Biochemist: The target is peptide deformylase from Bacteria candidate phyla: MATLPLTYKDRDPILREEAKSVDAAWLRSEVGQQLVEDMIETMYHERGVGLAAPQIGESIRLIIVDPGHGRAEVIANPELEILNEKEDVGEEGCLSIPGNWGRVPRAKKLRVTGLDRNGNDISFVVKGFHARVYQHEVDHLNGTLIVDRFLSDD

The starting minibinder is: QFFFFFKGNEVNVDGLKSVDVDVVEIKPGIYNAKITLNFEDGTTKVRKVKDIQDIEDFLEGVRAQVRVVAMYEKQDIPVNIRFVKEAQ

The predicted pose of the binder on its target:
């Protein structure tokens, strides 16, 4: 119900941590659900298409994605399986690195697994831009930022 | 993930009325795009993006980010996409 302060690459070491797994019972609790709602509100307030919990100060494996269809996808403990090794280079920016964007190679098709917002197992395939967003957000959970992946031929 | 046609989080998109995207294929499978943001006050902002390899993925991203702005602003914001033929 409220927007949360963002964390930033230059000030907040949390963005370089490996985030901790989310317990399903905790996720279902009032506290877990409130964090989910606050993350969704924060993502839309910042006009983002994705947000990872470390970006709002929580070192846990929880992400929110909306690839433009108006419904936030909530995944805890996400794992990505690359289904096609073909990559595409695309433009990426990050809410935690204002004023800095660049070209990042990403896999074009992958399977997402993890827990939905109710703590139930979920599995689905994403491709293209949708896949790009998931790879961006899961990187945050592993302490990886787009600056680590920018193509360096400039 | 941030709006890729705005550098940083300080670009004010209040009053965004429409978005035009002009796409030119510069080599087989490689595109350039010009994104024009049109505002209610008659002003525009232009962003040029070069060397796009997957134009479908790029355009999906533009539409997604405009949709998020439109939802937050509670207004429709059309995205007009034009493919321009190669210059000779």
């Amino acid at each position: 119900m409220a927007t949360l302060p963002l964390t930033y690459k230059d000030r907040d070491p949390i963005l370089r941590e490996e985030a901790k797994s989310v317990d399903a019972a905790w996720l279902r609790s009032e506290v877990g659900q409130q964090l989910v709602e606050d993350m969704i509100e924060t993502m839309y307030h910042e006009r983002g298409v994705g947000l990872a919990a470390p970006q709002i100060g929580e070192s846990i494996r929880l992400i929110i994605v909306d690839p433009g269809h108006g419904r936030a996808e909530v995944i805890a403990n996400p794992e990505l399986e690359i289904l096609n090794e073909k990559e595409d280079v695309g433009e990426e920016g990050c809410l935690s690195i204002p004023g800095n964007w660049g070209r990042v190679p990403r896999a074009k098709k992958l399977r997402v697994t993890g827990l939905d917002r109710n703590g139930n197992d979920i599995s689905f395939v994403v491709k293209g831009f949708h896949a790009r967003v998931y790879q961006h957000e899961v990187d945050h959970l592993n302490g990886t930022l787009i600056v680590d992946r920018f193509l360096s031929d400039d | 993930q941030f709006f890729f046609f705005f550098k940083g989080n300080e670009v004010n998109v209040d009053g965004l009325k429409s978005v035009d995207v002009d796409v030119v294929e510069i080599k087989p499978g490689i595109y350039n795009a010009k994104i024009t943001l049109n505002f209610e006050d008659g002003t525009t902002k232009v962003r040029k993006v070069k060397d796009i390899q997957d134009i479908e993925d790029f355009l999906e991203g533009v539409r997604a980010q405009v949709r998020v702005v439109a939802m937050y602003e509670k207004q429709d914001i059309p995205v007009n996409i034009r493919f321009v033929k190669e210059a000779q």

Structural biologist: All structures and binding outcomes here are predictions, with no affinity measurements behind them.

Biochemist: The first design is K7R/Y72W. Binder loop residue K7 grazes target G99 and W101, while Y72 in helix 1 rests against target Y44, H45 and R47. What happens?

Structural biologist: The modelled interface deteriorates, so the start remains the incumbent. R7 finds no lasting partner, W72 keeps tyrosine's neighbours, and binder V69 loses target R47. The larger ring may disturb the helix's seating.

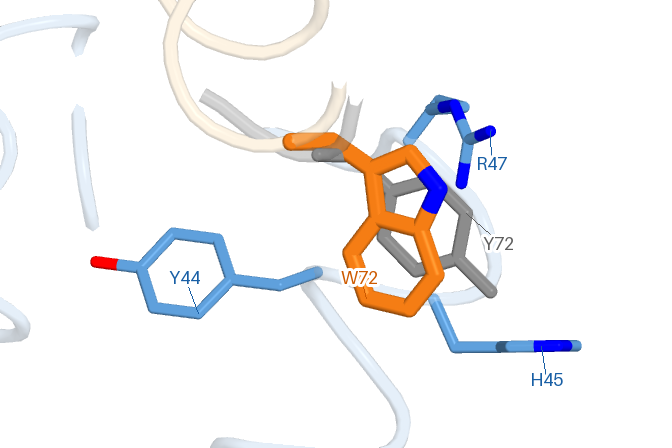
Y72W beside target Y44, H45 and R47, with the old side chain gray, the new one orange and target residues blue. Here and below, any dashes link polar atoms that lie close in one sampled model; a bond that most other predictions lack is treated as absent in the text.

Biochemist: And K7S/Y72W, starting from those same contacts?

Structural biologist: This is also predicted to be harmful. S7 has no stable contact, W72 sits as before, and binder V69 again loses target R47, although binder Q1 gains packing against target G50. The shared tryptophan is suspect, but both designs also remove K7.

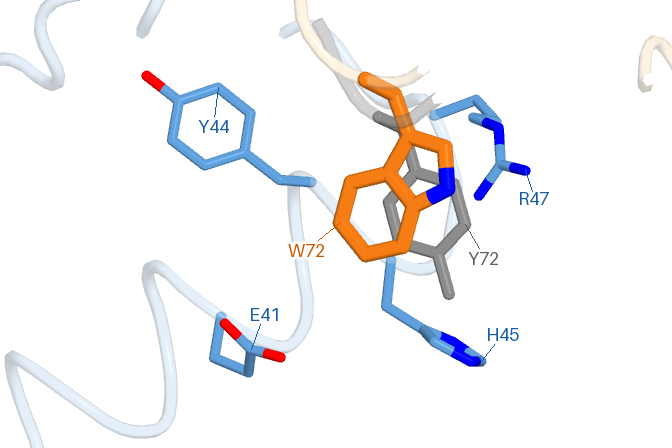
Y72W with target E41, Y44, H45 and R47.

Biochemist: What about D54N/V68N? Binder loop residue D54 forms a salt bridge with target K108 near the like-charged D88, and helical V68 touches target Y44 and R47.

Structural biologist: The pair is predicted to be neutral and isn't kept. N54 trades the bridge for a hydrogen bond to target D88. N68 keeps target Y44, loses R47 and bonds to the backbone of G48 and D66. Gains and losses may cancel.

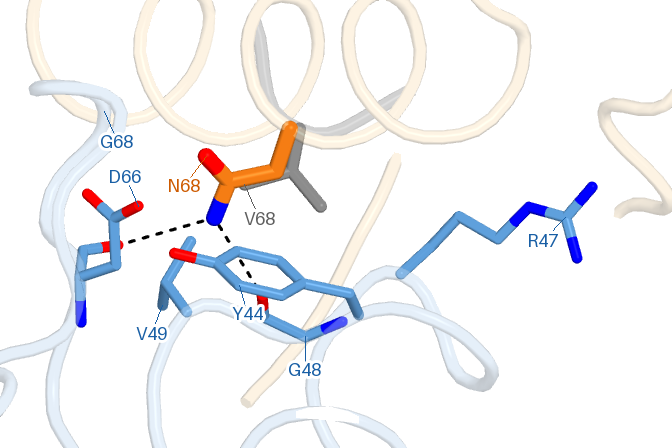
V68N among target Y44, R47, G48 and D66.

Biochemist: Q53K/D54L changes that aspartate and its loop neighbour Q53, which skims target D88, V89 and R103. How does it fare?

Structural biologist: It is predicted to be deleterious. K53 holds no partner, while L54 lies against target D88 and binder Q1 adds packing with target G50. Replacing a salt bridge with hydrocarbon beside a carboxylate could be costly, though neither swap is isolated.

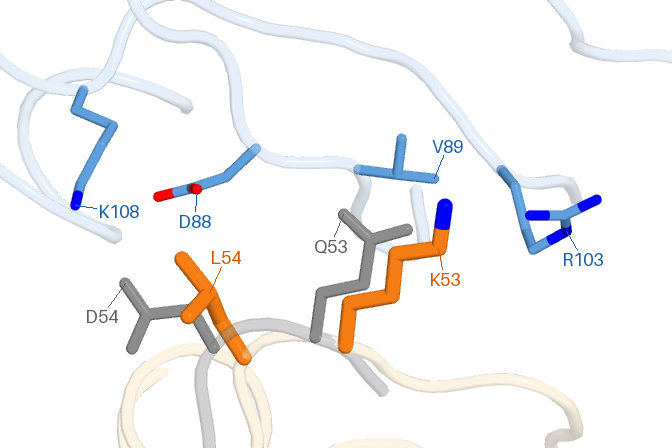
Q53K/D54L near target D88, V89, R103 and K108.

Biochemist: In binder helix 1, G61 brushes target F129, and A64 contacts target P67 and F129. What does G61D/A64P do?

Structural biologist: The modelled interface is about as good, and the incumbent stays. The binder shifts: D61 bonds to target F129's backbone but approaches the negative D88, and P64 keeps only target F129. Binder D57 gains a salt bridge to target K108 while binder D14 loses its bridge to target R47, suggesting an even trade.

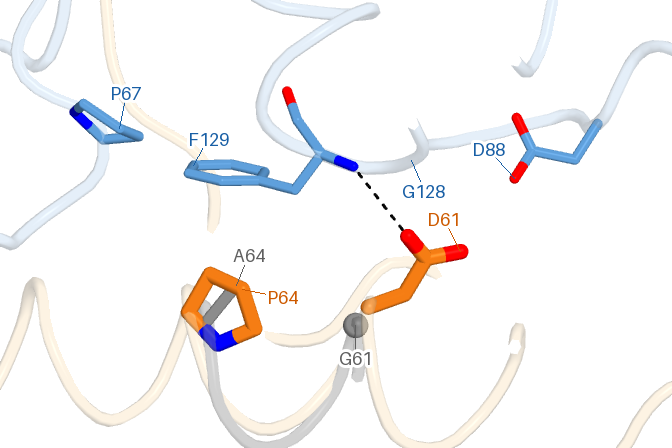
G61D/A64P with target P67, D88, G128 and F129, the old binder overlaid on the new pose.

Biochemist: Consider Q1Y/F3W, in the binder's N-terminal loop. Q1 touches target V49 and H136, and its backbone bonds to target V49, G50 and E137. F3 has no regular partner.

Structural biologist: The modelled interface improves, making this the incumbent. Y1 keeps those contacts, adds target E92, F129, R132 and V133, and bonds to the backbone of target E91. W3 bonds to that backbone too and leans against the residue. The tyrosine ring probably fills a partly hydrophobic pocket, but either swap could contribute.

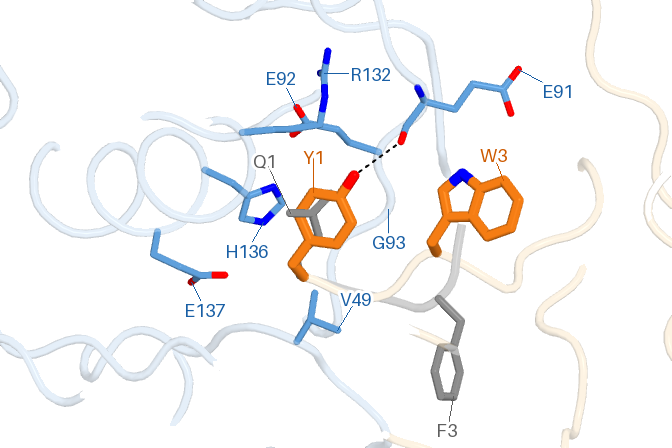
Q1Y/F3W among target V49, E91, E92, R132, H136 and E137.

Biochemist: On that background, what about Q65R? This helix glutamine only grazes target V49 and F129.

Structural biologist: The swap is predicted to be harmful. R65 settles against target F129, and binder D57 and R67 gain hydrogen bonds to the target's backbone. These contacts don't explain the decline.

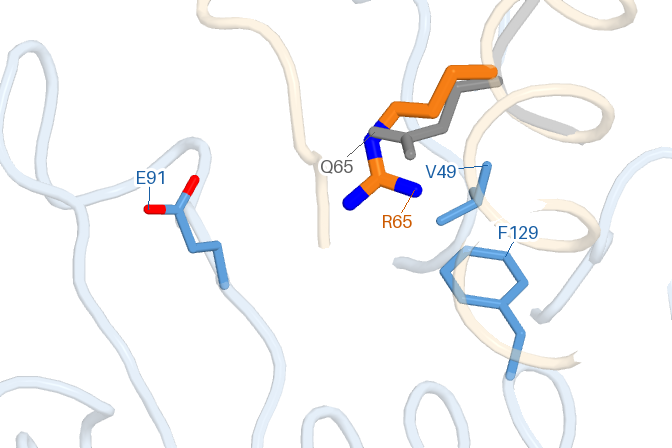
Q65R near target V49, E91 and F129.

Biochemist: And D57T? In helix 1, binder D57 touches target G128 and lies close to target D88.

Structural biologist: That is predicted to be beneficial, and it carries forward. T57 contacts target G128 and F129, and binder E60 gains a hydrogen bond to the latter's backbone. Threonine likely relieves repulsion between carboxylates while offering a methyl group for packing.

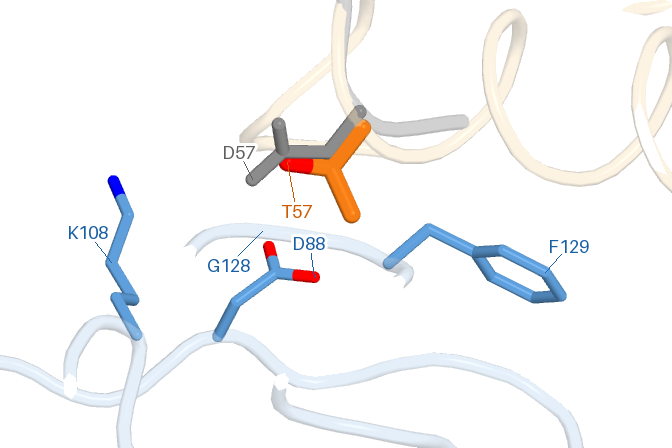
D57T beside target D88, K108, G128 and F129.

Biochemist: Binder loop residue F2 meets target R47 and L95 and pairs its backbone with target G93. Helical E60 holds target F129, as you describe. What follows from F2V/E60M?

Structural biologist: The modelled interface deteriorates. V2 retains the backbone bond and touches target G93, C94 and L95, but loses R47. M60 hardly reaches target F129. The missing ring, the missing glutamate hydrogen bond, or both may be responsible.

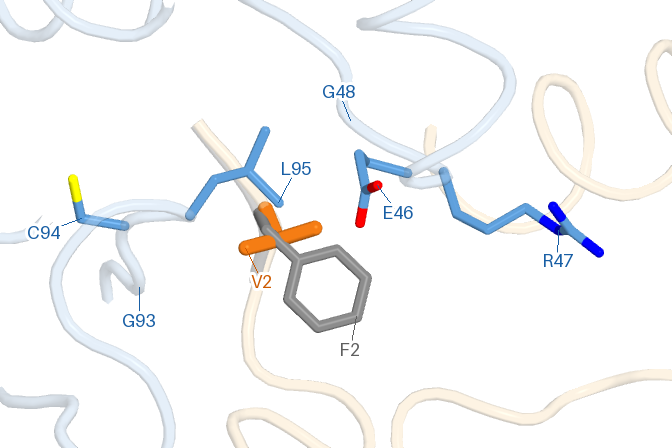
F2V with target R47, G93, C94 and L95.

Biochemist: How about N9Q, where the binder loop rests on target P98?

Structural biologist: It is predicted to be harmless, but isn't adopted. Q9 makes no persistent contact, so the touch on proline probably matters little.

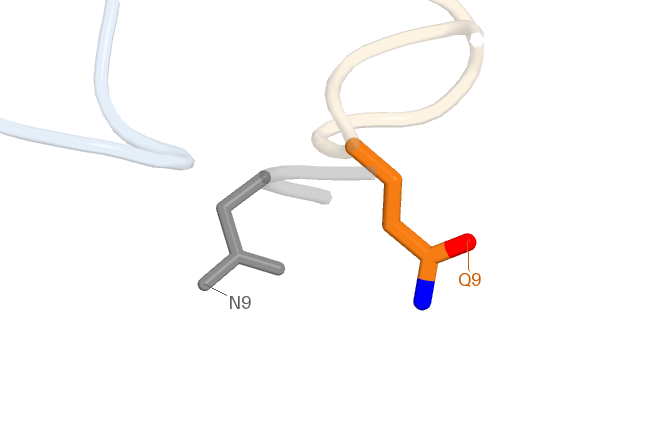
N9Q with the old binder overlaid on the new pose and no target residue near enough to draw.

Biochemist: D14N alters the binder loop residue that forms a salt bridge with target R47. What is the result?

Structural biologist: The modelled interface holds level, and D14 stays. N14 still hydrogen-bonds to that arginine, so a neutral polar partner seems sufficient.

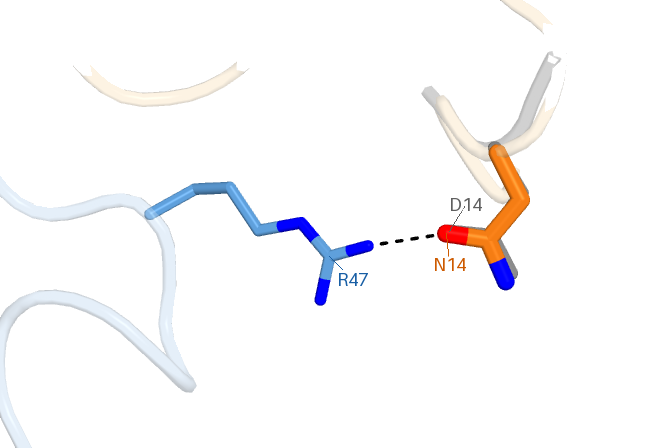
D14N beside target R47.

Biochemist: And D54E, at the loop position touching target D88 and bridging to K108?

Structural biologist: This too is predicted to be neutral, leaving the incumbent in place. E54 adds packing against the lysine, but both attraction and repulsion persist, probably preserving the balance.

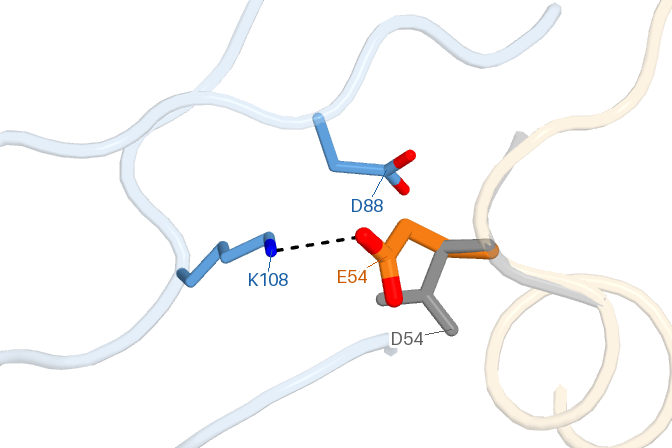
D54E with target D88 and K108.

Biochemist: What about Y1N/G61Y? Binder Y1 occupies the pocket around target V49 and H136, while helical G61 lightly touches target F129.

Structural biologist: The design is predicted to be severely deleterious. No reliable binding arrangement emerges, so there are no contacts to interpret. Tyrosine may not fit at position 61, or asparagine may suit the terminus poorly; the effects can't be separated.

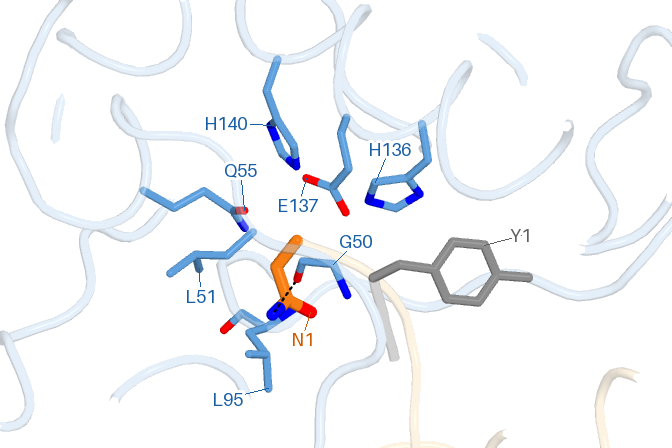
Y1N with target G50, Q55, L95, H136, E137 and H140.

Biochemist: In the incumbent, binder Q65 hydrogen-bonds from the helix to target R47's backbone. What does Q65N do?

Structural biologist: Shortening it is predicted to be harmless, though Q65 is retained. N65 loses the bond and merely skims target V49 and F129. The bond seems dispensable, so arginine's earlier cost may reflect bulk or charge.

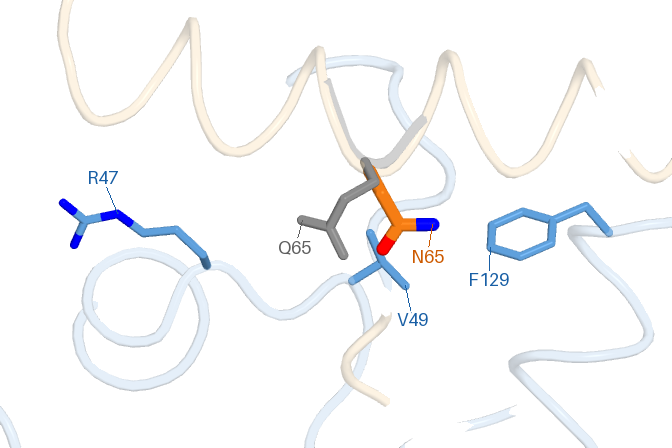
Q65N near target R47, V49 and F129.

Biochemist: And Y1G/V68A? Binder Y1 sits in its pocket, and helical V68 contacts target Y44, R47 and V49.

Structural biologist: Together they are predicted to be helpful, and both are kept. The N-terminus slips along by one residue. G1's backbone bonds to target Q55, L95, H136, E137 and H140. Binder F2 inherits tyrosine's pocket and the backbone pairing with target V49 and G50. Binder W3 bonds to the backbone of target E46 and G93 and lies against C94 and L95. A68 keeps only target R47. Lacking a side chain, glycine probably fits deeper while another ring refills the pocket, although alanine's share is unresolved.

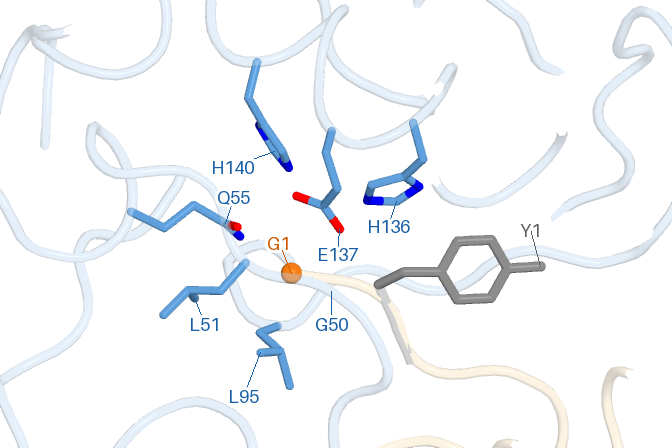
Y1G with target G50, Q55, L95, H136, E137 and H140.

Biochemist: Which design is best overall?

Structural biologist: That one, carrying Q1G/F3W/D57T/V68A relative to the start. Its modelled interface is greatly improved and confidently predicted. Its sequence is: GFWFFFKGNEVNVDGLKSVDVDVVEIKPGIYNAKITLNFEDGTTKVRKVKDIQDIETFLEGVRAQVRAVAMYEKQDIPVNIRFVKEAQ

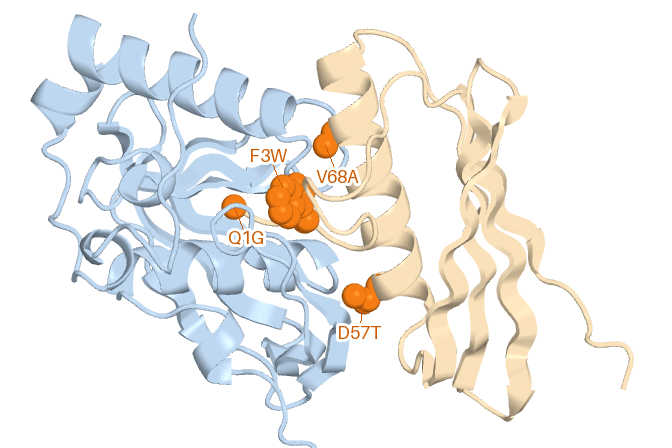
The whole final complex, with the target pale blue, the binder pale orange and side chains differing from the start as orange spheres.

Biochemist: So what does this target want from a binder?

Structural biologist: The predictions favor a tiny first residue whose backbone reaches target Q55, H136, E137 and H140. An aromatic residue follows, filling the pocket lined by target V49, F129 and V133, and then tryptophan lies along target C94 and L95.

Along the binder helix, they favor uncharged threonine at 57, the only gain traced to a single swap. It joins binder E60 and A64 around target F129. Binder A68, V69, M71 and Y72 supply largely nonpolar contact with the patch around target Y44 and R47. The binder's own R47 forms a salt bridge with target E91, while binder positions 9, 14, 54 and 65 tolerate conservative swaps.

The predictions discourage aspartate at binder position 57 and arginine at 65. They also disfavor Y72W with K7 replaced, Q53K/D54L, F2V/E60M and especially Y1N/G61Y, though those warnings apply to the pairs rather than to either swap alone.